User: The target is the NIF system FeS cluster assembly NifU C-terminal domain-containing protein from Actinomycetes.

Target sequence: MSELVDSATVDAALLQFTEMMATDGYVLSWSLSGEAAVVVRIDATADACADCLVPKPVIEAIMASALESTPYSLDHVVLPAGGH

Starting nanobody, numbered sequentially along the chain: QVQLVESGGGLVQAGGSLRLSCAASGFTFSNLYVHWYRQAPGKEREWVAAIYTRYGFEHYADSVKGRFTISRDNAKNTVYLQMNSLKPEDTAVYYCNVEEYYGLLESDSYWGQGTQVTVSS

Backbone model:
Amino acid sequence: MSELVDSATVDAALLQFTEMMATDGYVLSWSLSGEAAVVVRIDATADACADCLVPKPVIEAIMASALESTPYSLDHVVLPAGGH
Amino acid sequence: QVQLVESGGGLVQAGGSLRLSCAASGFTFSNLYVHWYRQAPGKEREWVAAIYTRYGFEHYADSVKGRFTISRDNAKNTVYLQMNSLKPEDTAVYYCNVEEYYGLLESDSYWGQGTQVTVSS
């Protein structure tokens, strides 16, 4: 009950993208970088389609737009680490 | 040999509808981030809507939400802007812009010639 973050609001705003990216093997998660700034993290599973990953500027524009209806804003997106 | 050709503009009464097309030829099968912009005389170019072709993610400027719909037809390599409930303030030249990505950060940007939309009161 001491949680100040309305995580359900952020989860709902990002749900469509979370589900669609999961079909290509990517897991979306998020955290706060301040009181109302959201960092979105995208991680690859073993089954991820490497060529399917959305370019960073595109993801950031879309996530920022999705959060506009919430008290939160996008800070940035962290893409999965590159392969070796 | 890439080309973007906008069409579908014209004169329409307030409350009417138009559908703009952006035919994108010469692009390789790739991830395209396609935008519509508009520019009224004496004003700065204004972003209107965008679609990302991989997943069909679409988003809109607040001024057009609920009235305009962006879509695409994969078979025709064409992006559409369906404009409903048009208002005189929608009068502008509408431009198609394609960002063609060749990585996670790098893209080339291409512009069409524009199509005039005029909404009379």

Advisor: Every structure and effect on binding here is a model's prediction, not a measurement.

User: What does Y101E do? The nanobody's Tyr101, in CDR3, rests against target Pro55, Pro57 and Val58.

Advisor: The design ranks far worse than the start, which remains the working design. The model cannot place it reliably on the target. A charged carboxylate is probably a poor substitute for an aromatic ring on this nonpolar patch.

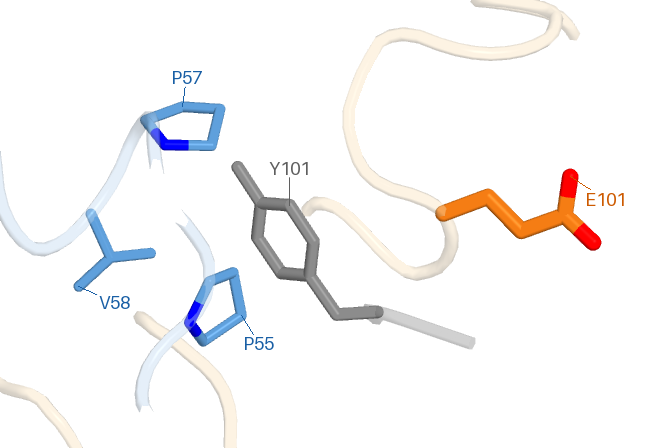
Y101E is laid onto the earlier pose, with the old side chain gray, the new one orange, and target Pro55, Pro57 and Val58 blue. Dashes in these pictures mark polar contacts in a single prediction; a bond that most other predictions lack is treated as absent in the text.

User: What about F57W in CDR2, where Phe57 touches target Phe17, Met20 and Ile62?

Advisor: Predicted affinity rises, and this becomes the working design. Trp57 keeps those contacts and also reaches target Met21, Val54 and Ile59. The larger indole seems to fill this hydrophobic pocket more completely.

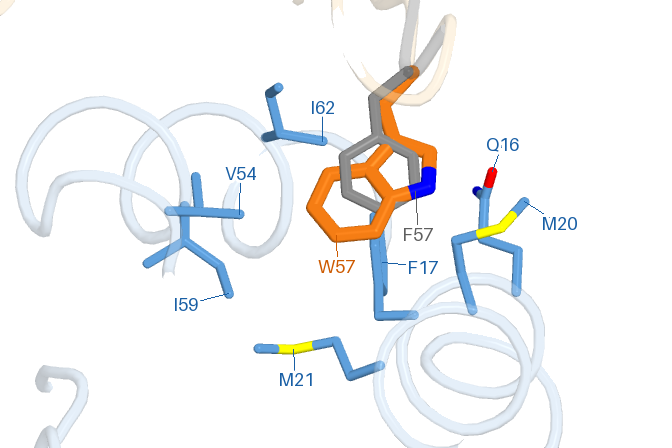
F57W is shown among target Phe17, Met20, Met21, Val54, Ile59 and Ile62.

User: Asn31 in CDR1 only grazes target Pro55. How does N31K fare?

Advisor: It outperforms the working design in silico and is carried forward with F57W. Lys31 makes light contact with target Asp51, so attraction between opposite charges may explain the gain.

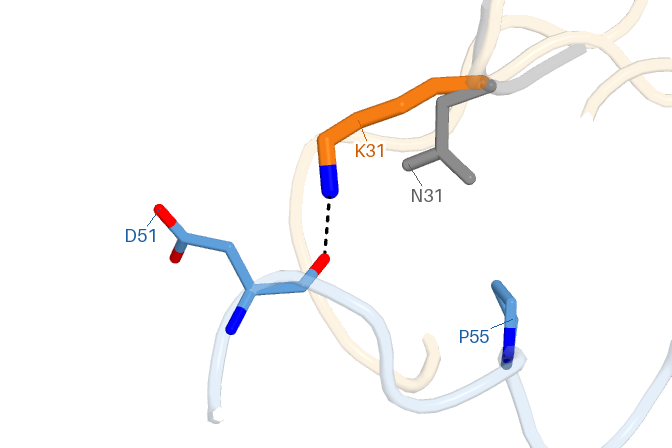
N31K appears beside target Asp51 and Pro55.

User: And Y101D? Here Tyr101 lies against target Pro55 and Val58.

Advisor: By the model, this design is far less likely to bind, and it is dropped. No dependable binding geometry emerges. Like glutamate, aspartate presumably resists shedding its water to sit on a nonpolar surface.

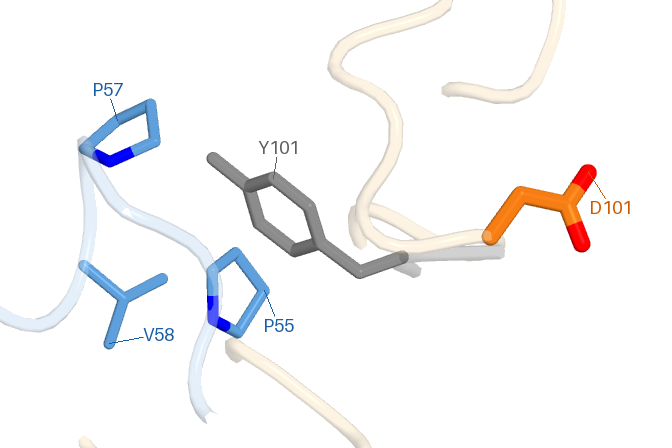
Y101D is shown with target Pro55, Pro57 and Val58.

User: Gly103 in CDR3 just brushes target Pro55. What happens with G103R?

Advisor: It ranks worse, so glycine stays. Arg103 finds no lasting partner, although the nanobody's Leu104 gains contact with target Gly83. The contacts do not explain the decline.

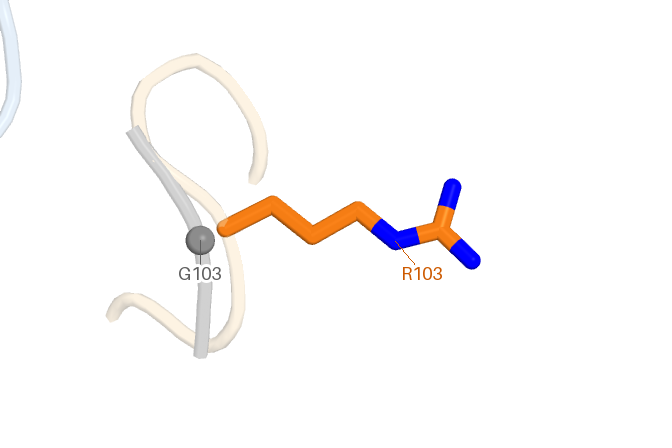
G103R is shown with no target residue near enough to draw.

User: What does W57S do? Trp57 sits among target Phe17, Met20, Met21, Val54, Ile59 and Ile62.

Advisor: Predicted affinity falls sharply, and tryptophan is kept. The nanobody's placement becomes uncertain, probably because small, polar serine leaves the hydrophobic pocket mostly empty.

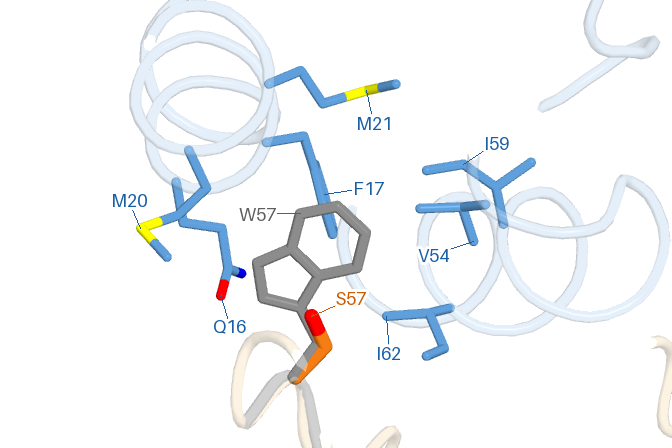
W57S is laid onto the earlier pose among target Phe17, Met20, Met21, Val54, Ile59 and Ile62.

User: How about Y33W with H59Y? Tyr33 in CDR1 touches target Val58 and Ile62, while His59 in CDR2 touches target Ala61, Ile62 and Ser65.

Advisor: The pair underperforms in silico and is set aside. Trp33 meets target Pro57, Val58 and Ala61, Tyr59 keeps histidine's partners, and the nanobody's Trp57 loses target Ile59. The added bulk may shift the fit in the pocket, but neither mutation can be blamed alone.

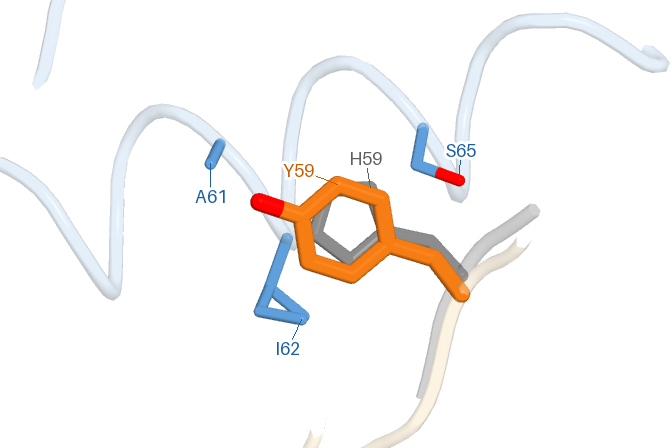
H59Y appears against target Ala61, Ile62 and Ser65.

User: What of Y52Q with L105F? Tyr52 in CDR2 covers target Val54, Pro55 and Val58, and Leu105 in CDR3 meets target Lys56 and Pro57.

Advisor: Together they are predicted to destabilize the complex severely, so neither is kept. The model settles on no trustworthy arrangement. Losing the ring at nanobody position 52 is a plausible cause, though the two effects cannot be separated.

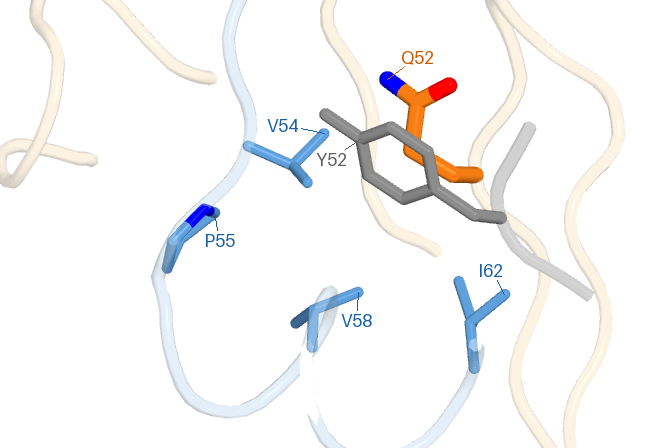
Y52Q is shown with target Val54, Pro55, Val58 and Ile62.

User: Leu104 in CDR3 touches target Leu53 and Leu79, and its backbone hydrogen-bonds to that of target Lys56. What does L104I change?

Advisor: The design ranks about the same, and leucine stays. Ile104 loses target Leu79 but keeps Leu53 and the backbone bond, suggesting that the exact side-chain shape matters little here.

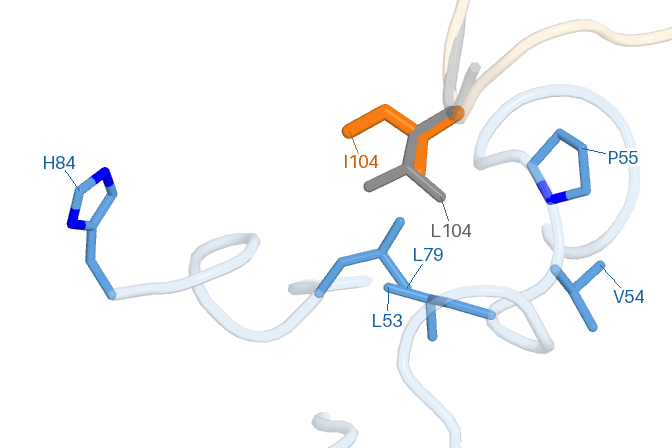
L104I appears near target Leu53, Val54, Pro55, Leu79 and His84.

User: And Y33L, replacing the ring that touches target Val58 and Ile62?

Advisor: Predicted affinity drops steeply, so Tyr33 remains. The modelled complex is too uncertain to show new contacts. Hydrophobicity alone seems insufficient, as leucine lacks tyrosine's reach, flat face and hydroxyl.

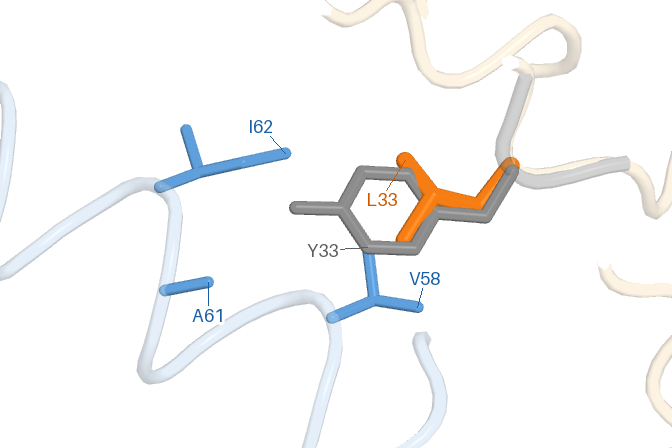
Y33L is shown beside target Val58, Ala61 and Ile62.

User: What about Y52F? Tyr52 lies over target Val54, Pro55 and Val58.

Advisor: This design is less likely to bind, by the model, and is not adopted. Phe52 keeps the same partners, while the nanobody's His59 loses target Ile62. The hydroxyl appears to help, although no hydrogen bond to the target accounts for that.

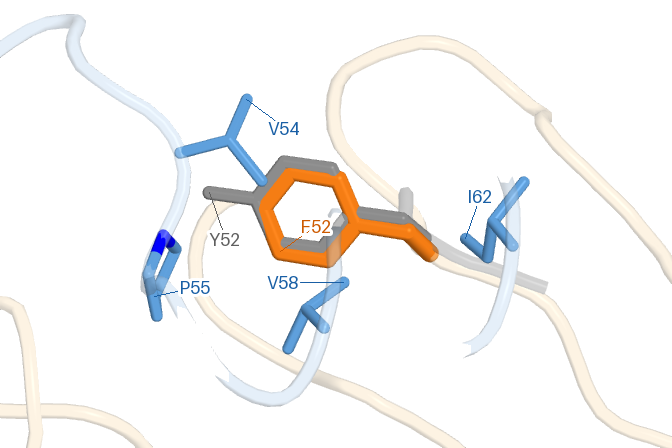
Y52F appears with target Val54, Pro55, Val58 and Ile62.

User: Suppose W57S comes with L104F. Trp57 occupies the pocket around target Phe17, Met20 and Ile62, and Leu104 touches target Leu53, Leu79 and the Lys56 backbone.

Advisor: The combination ranks worse than the working design and is dropped. Ser57 touches only target Ile62. Phe104 keeps its predecessor's contacts and adds target Tyr26, Val54 and Pro80, while packing shifts around the nanobody's Lys31, Tyr33, Tyr52 and Tyr55. The decline is milder than with W57S alone, so phenylalanine's wider contact may partly offset the vacated pocket.

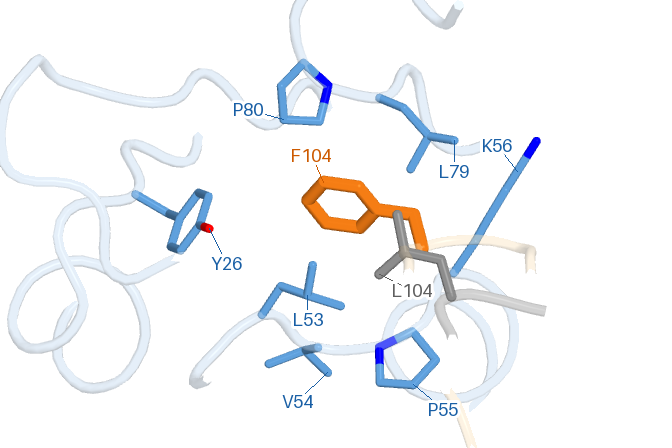
L104F is shown among target Tyr26, Leu53, Val54, Lys56, Leu79 and Pro80.

User: Tyr55 in CDR2 rests on target Met20, Asp24 and Val54, with hydrogen bonds to target Asp24 and the Cys52 backbone. How does Y55A do?

Advisor: It underperforms by a wide margin in silico, and tyrosine stays. No reliable pose is found. Alanine's methyl group offers little packing and no hydrogen bonding, which probably removes an anchor.

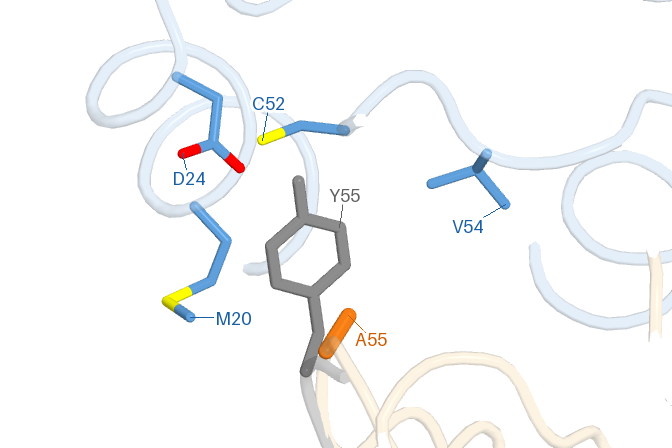
Y55A is laid onto the earlier pose beside target Met20, Asp24, Cys52 and Val54.

User: Its CDR2 neighbor Arg54 touches target Cys52. What does R54S do?

Advisor: The model makes binding far less likely, so arginine is retained. The design has no well-defined position on the target. The lost contact hardly explains so large an effect, but Arg54 forms a salt bridge with target Asp24 in the starting design, and its charge may suit this acidic neighborhood.

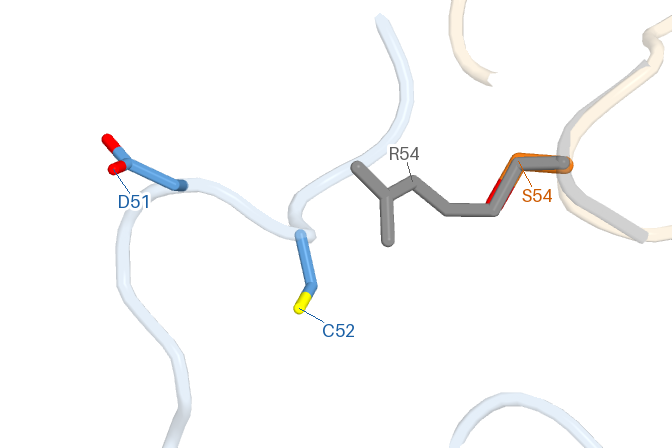
R54S is laid onto the earlier pose near target Asp51 and Cys52.

User: And Y55K, at the tyrosine that touches target Met20 and Val54 and hydrogen-bonds to Asp24 and Cys52?

Advisor: It ranks far worse and is discarded. The model offers no convincing complex. Lysine could in principle pair with target Asp24, but charge apparently cannot replace a ring that packs while holding a hydroxyl in position.

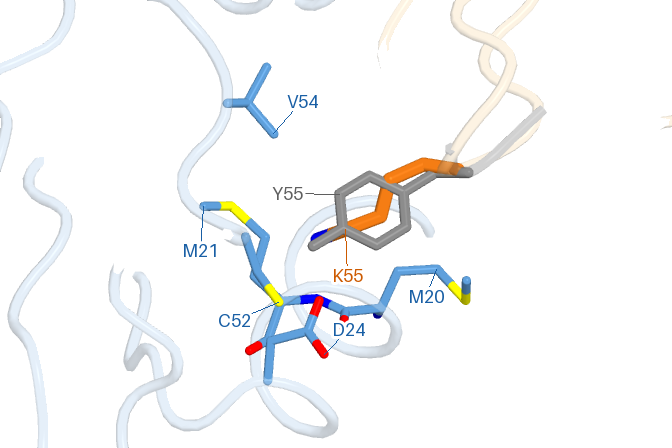
Y55K is laid onto the earlier pose with target Met20, Met21, Asp24, Cys52 and Val54.

User: What about Y55D with Y101R? Tyr55 has those same partners, and Tyr101 touches target Pro55 and Val58.

Advisor: Predicted affinity falls a long way, and both tyrosines stay. The binding geometry is unresolved. Asp55 might repel target Asp24, and Arg101 would bring charge to a nonpolar patch, but their separate contributions are unknown.

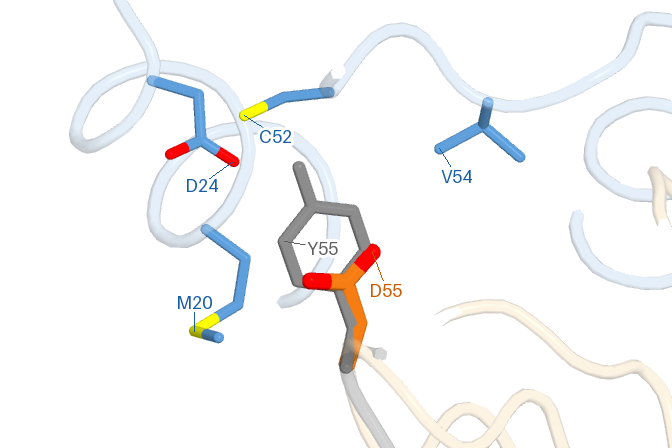
Y55D is laid onto the earlier pose near target Met20, Asp24, Cys52 and Val54.

User: How does Y101F with L104F fare? Tyr101 meets target Pro55 and Val58, while Leu104 meets target Leu53, Leu79 and the Lys56 backbone.

Advisor: The pair is predicted to destabilize the complex and is not kept. Phe101 covers target Pro55, Pro57 and Val58, but Phe104 touches only target Leu53 and loses the backbone bond. The nanobody's Tyr33 and Trp57 also lose target Ile62 and Ile59, respectively. CDR3 may sit differently, through either mutation or both.

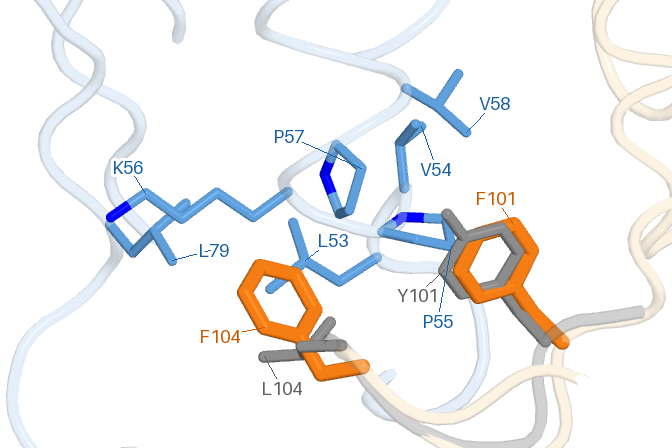
Y101F and L104F appear with target Leu53, Pro55, Lys56, Pro57, Val58 and Leu79.

User: What does L104P do, given leucine's contacts with target Leu53 and Leu79 and its backbone bond to Lys56?

Advisor: Predicted affinity is essentially unchanged, and the working design keeps leucine. Pro104 loses the side-chain packing, and the nanobody's Tyr33 loses target Ile62, yet the backbone bond survives. Proline can still accept a hydrogen bond through its carbonyl, and that bond may matter more than the packing.

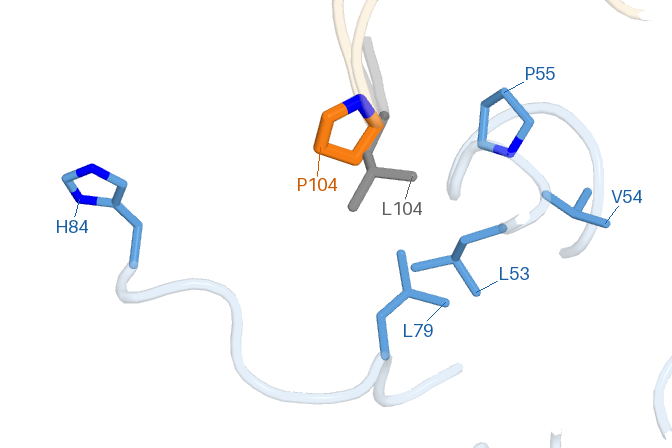
L104P is shown near target Leu53, Val54, Pro55, Leu79 and His84.

User: And G103S with L105R? Gly103 skims target Pro55, and Leu105 leans on target Lys56 and Pro57.

Advisor: This ranks better and becomes the working design. Ser103 still only grazes target Pro55. Arg105 lies against target Lys56 despite their like charges, and the nanobody's His59 loses target Ile62. These contacts do not explain the gain, and neither mutation can take the credit alone.

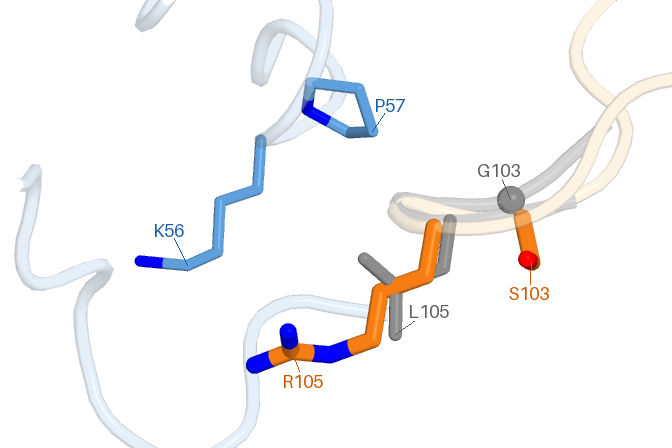
G103S and L105R appear beside target Lys56 and Pro57.

User: Which design is best overall?

Advisor: The one carrying N31K, F57W, G103S and L105R. It ranks far better than the start, and its predicted interface is moderately confident.

Its sequence is: QVQLVESGGGLVQAGGSLRLSCAASGFTFSKLYVHWYRQAPGKEREWVAAIYTRYGWEHYADSVKGRFTISRDNAKNTVYLQMNSLKPEDTAVYYCNVEEYYSLRESDSYWGQGTQVTVSS

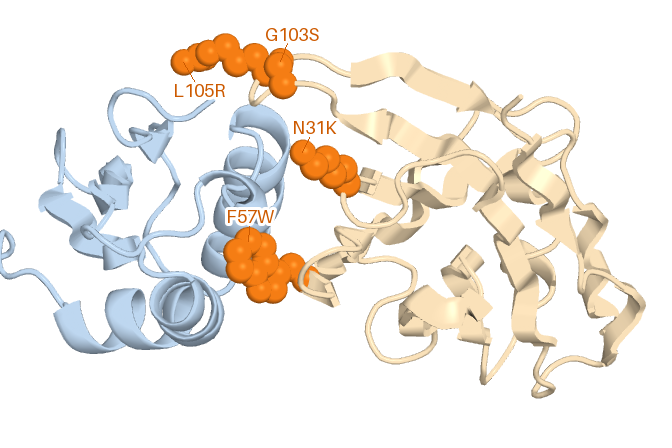
The whole complex shows the target in pale blue and the nanobody in pale orange, with side chains that differ from the start as orange spheres.

User: What does this target want from a binder?

Advisor: The predictions favor aromatic side chains over its hydrophobic surface. The nanobody's Trp57 fills the pocket lined by target Phe17, Met20, Met21, Val54, Ile59 and Ile62. Its Tyr33, Tyr52 and Tyr101 cover the patch around target Pro55 and Val58, while Tyr55 combines packing with hydrogen bonds to target Asp24 and Cys52.

Positive charge is favored near the acidic edge, where the nanobody keeps Arg54 and its Lys31 forms a salt bridge with target Asp51 in the best design. Nanobody position 104 tolerates leucine, isoleucine or proline, all preserving the backbone bond to target Lys56. The flanking Ser103 and Arg105 are supported only as a pair.

On the nanobody, the predictions disfavor small residues at 54, 55 or 57, lysine at 55, acids at 101, leucine at 33, arginine at 103 and removal of the Tyr52 hydroxyl. A larger ring is favored at 57, but enlarging 33 and 59 together is not.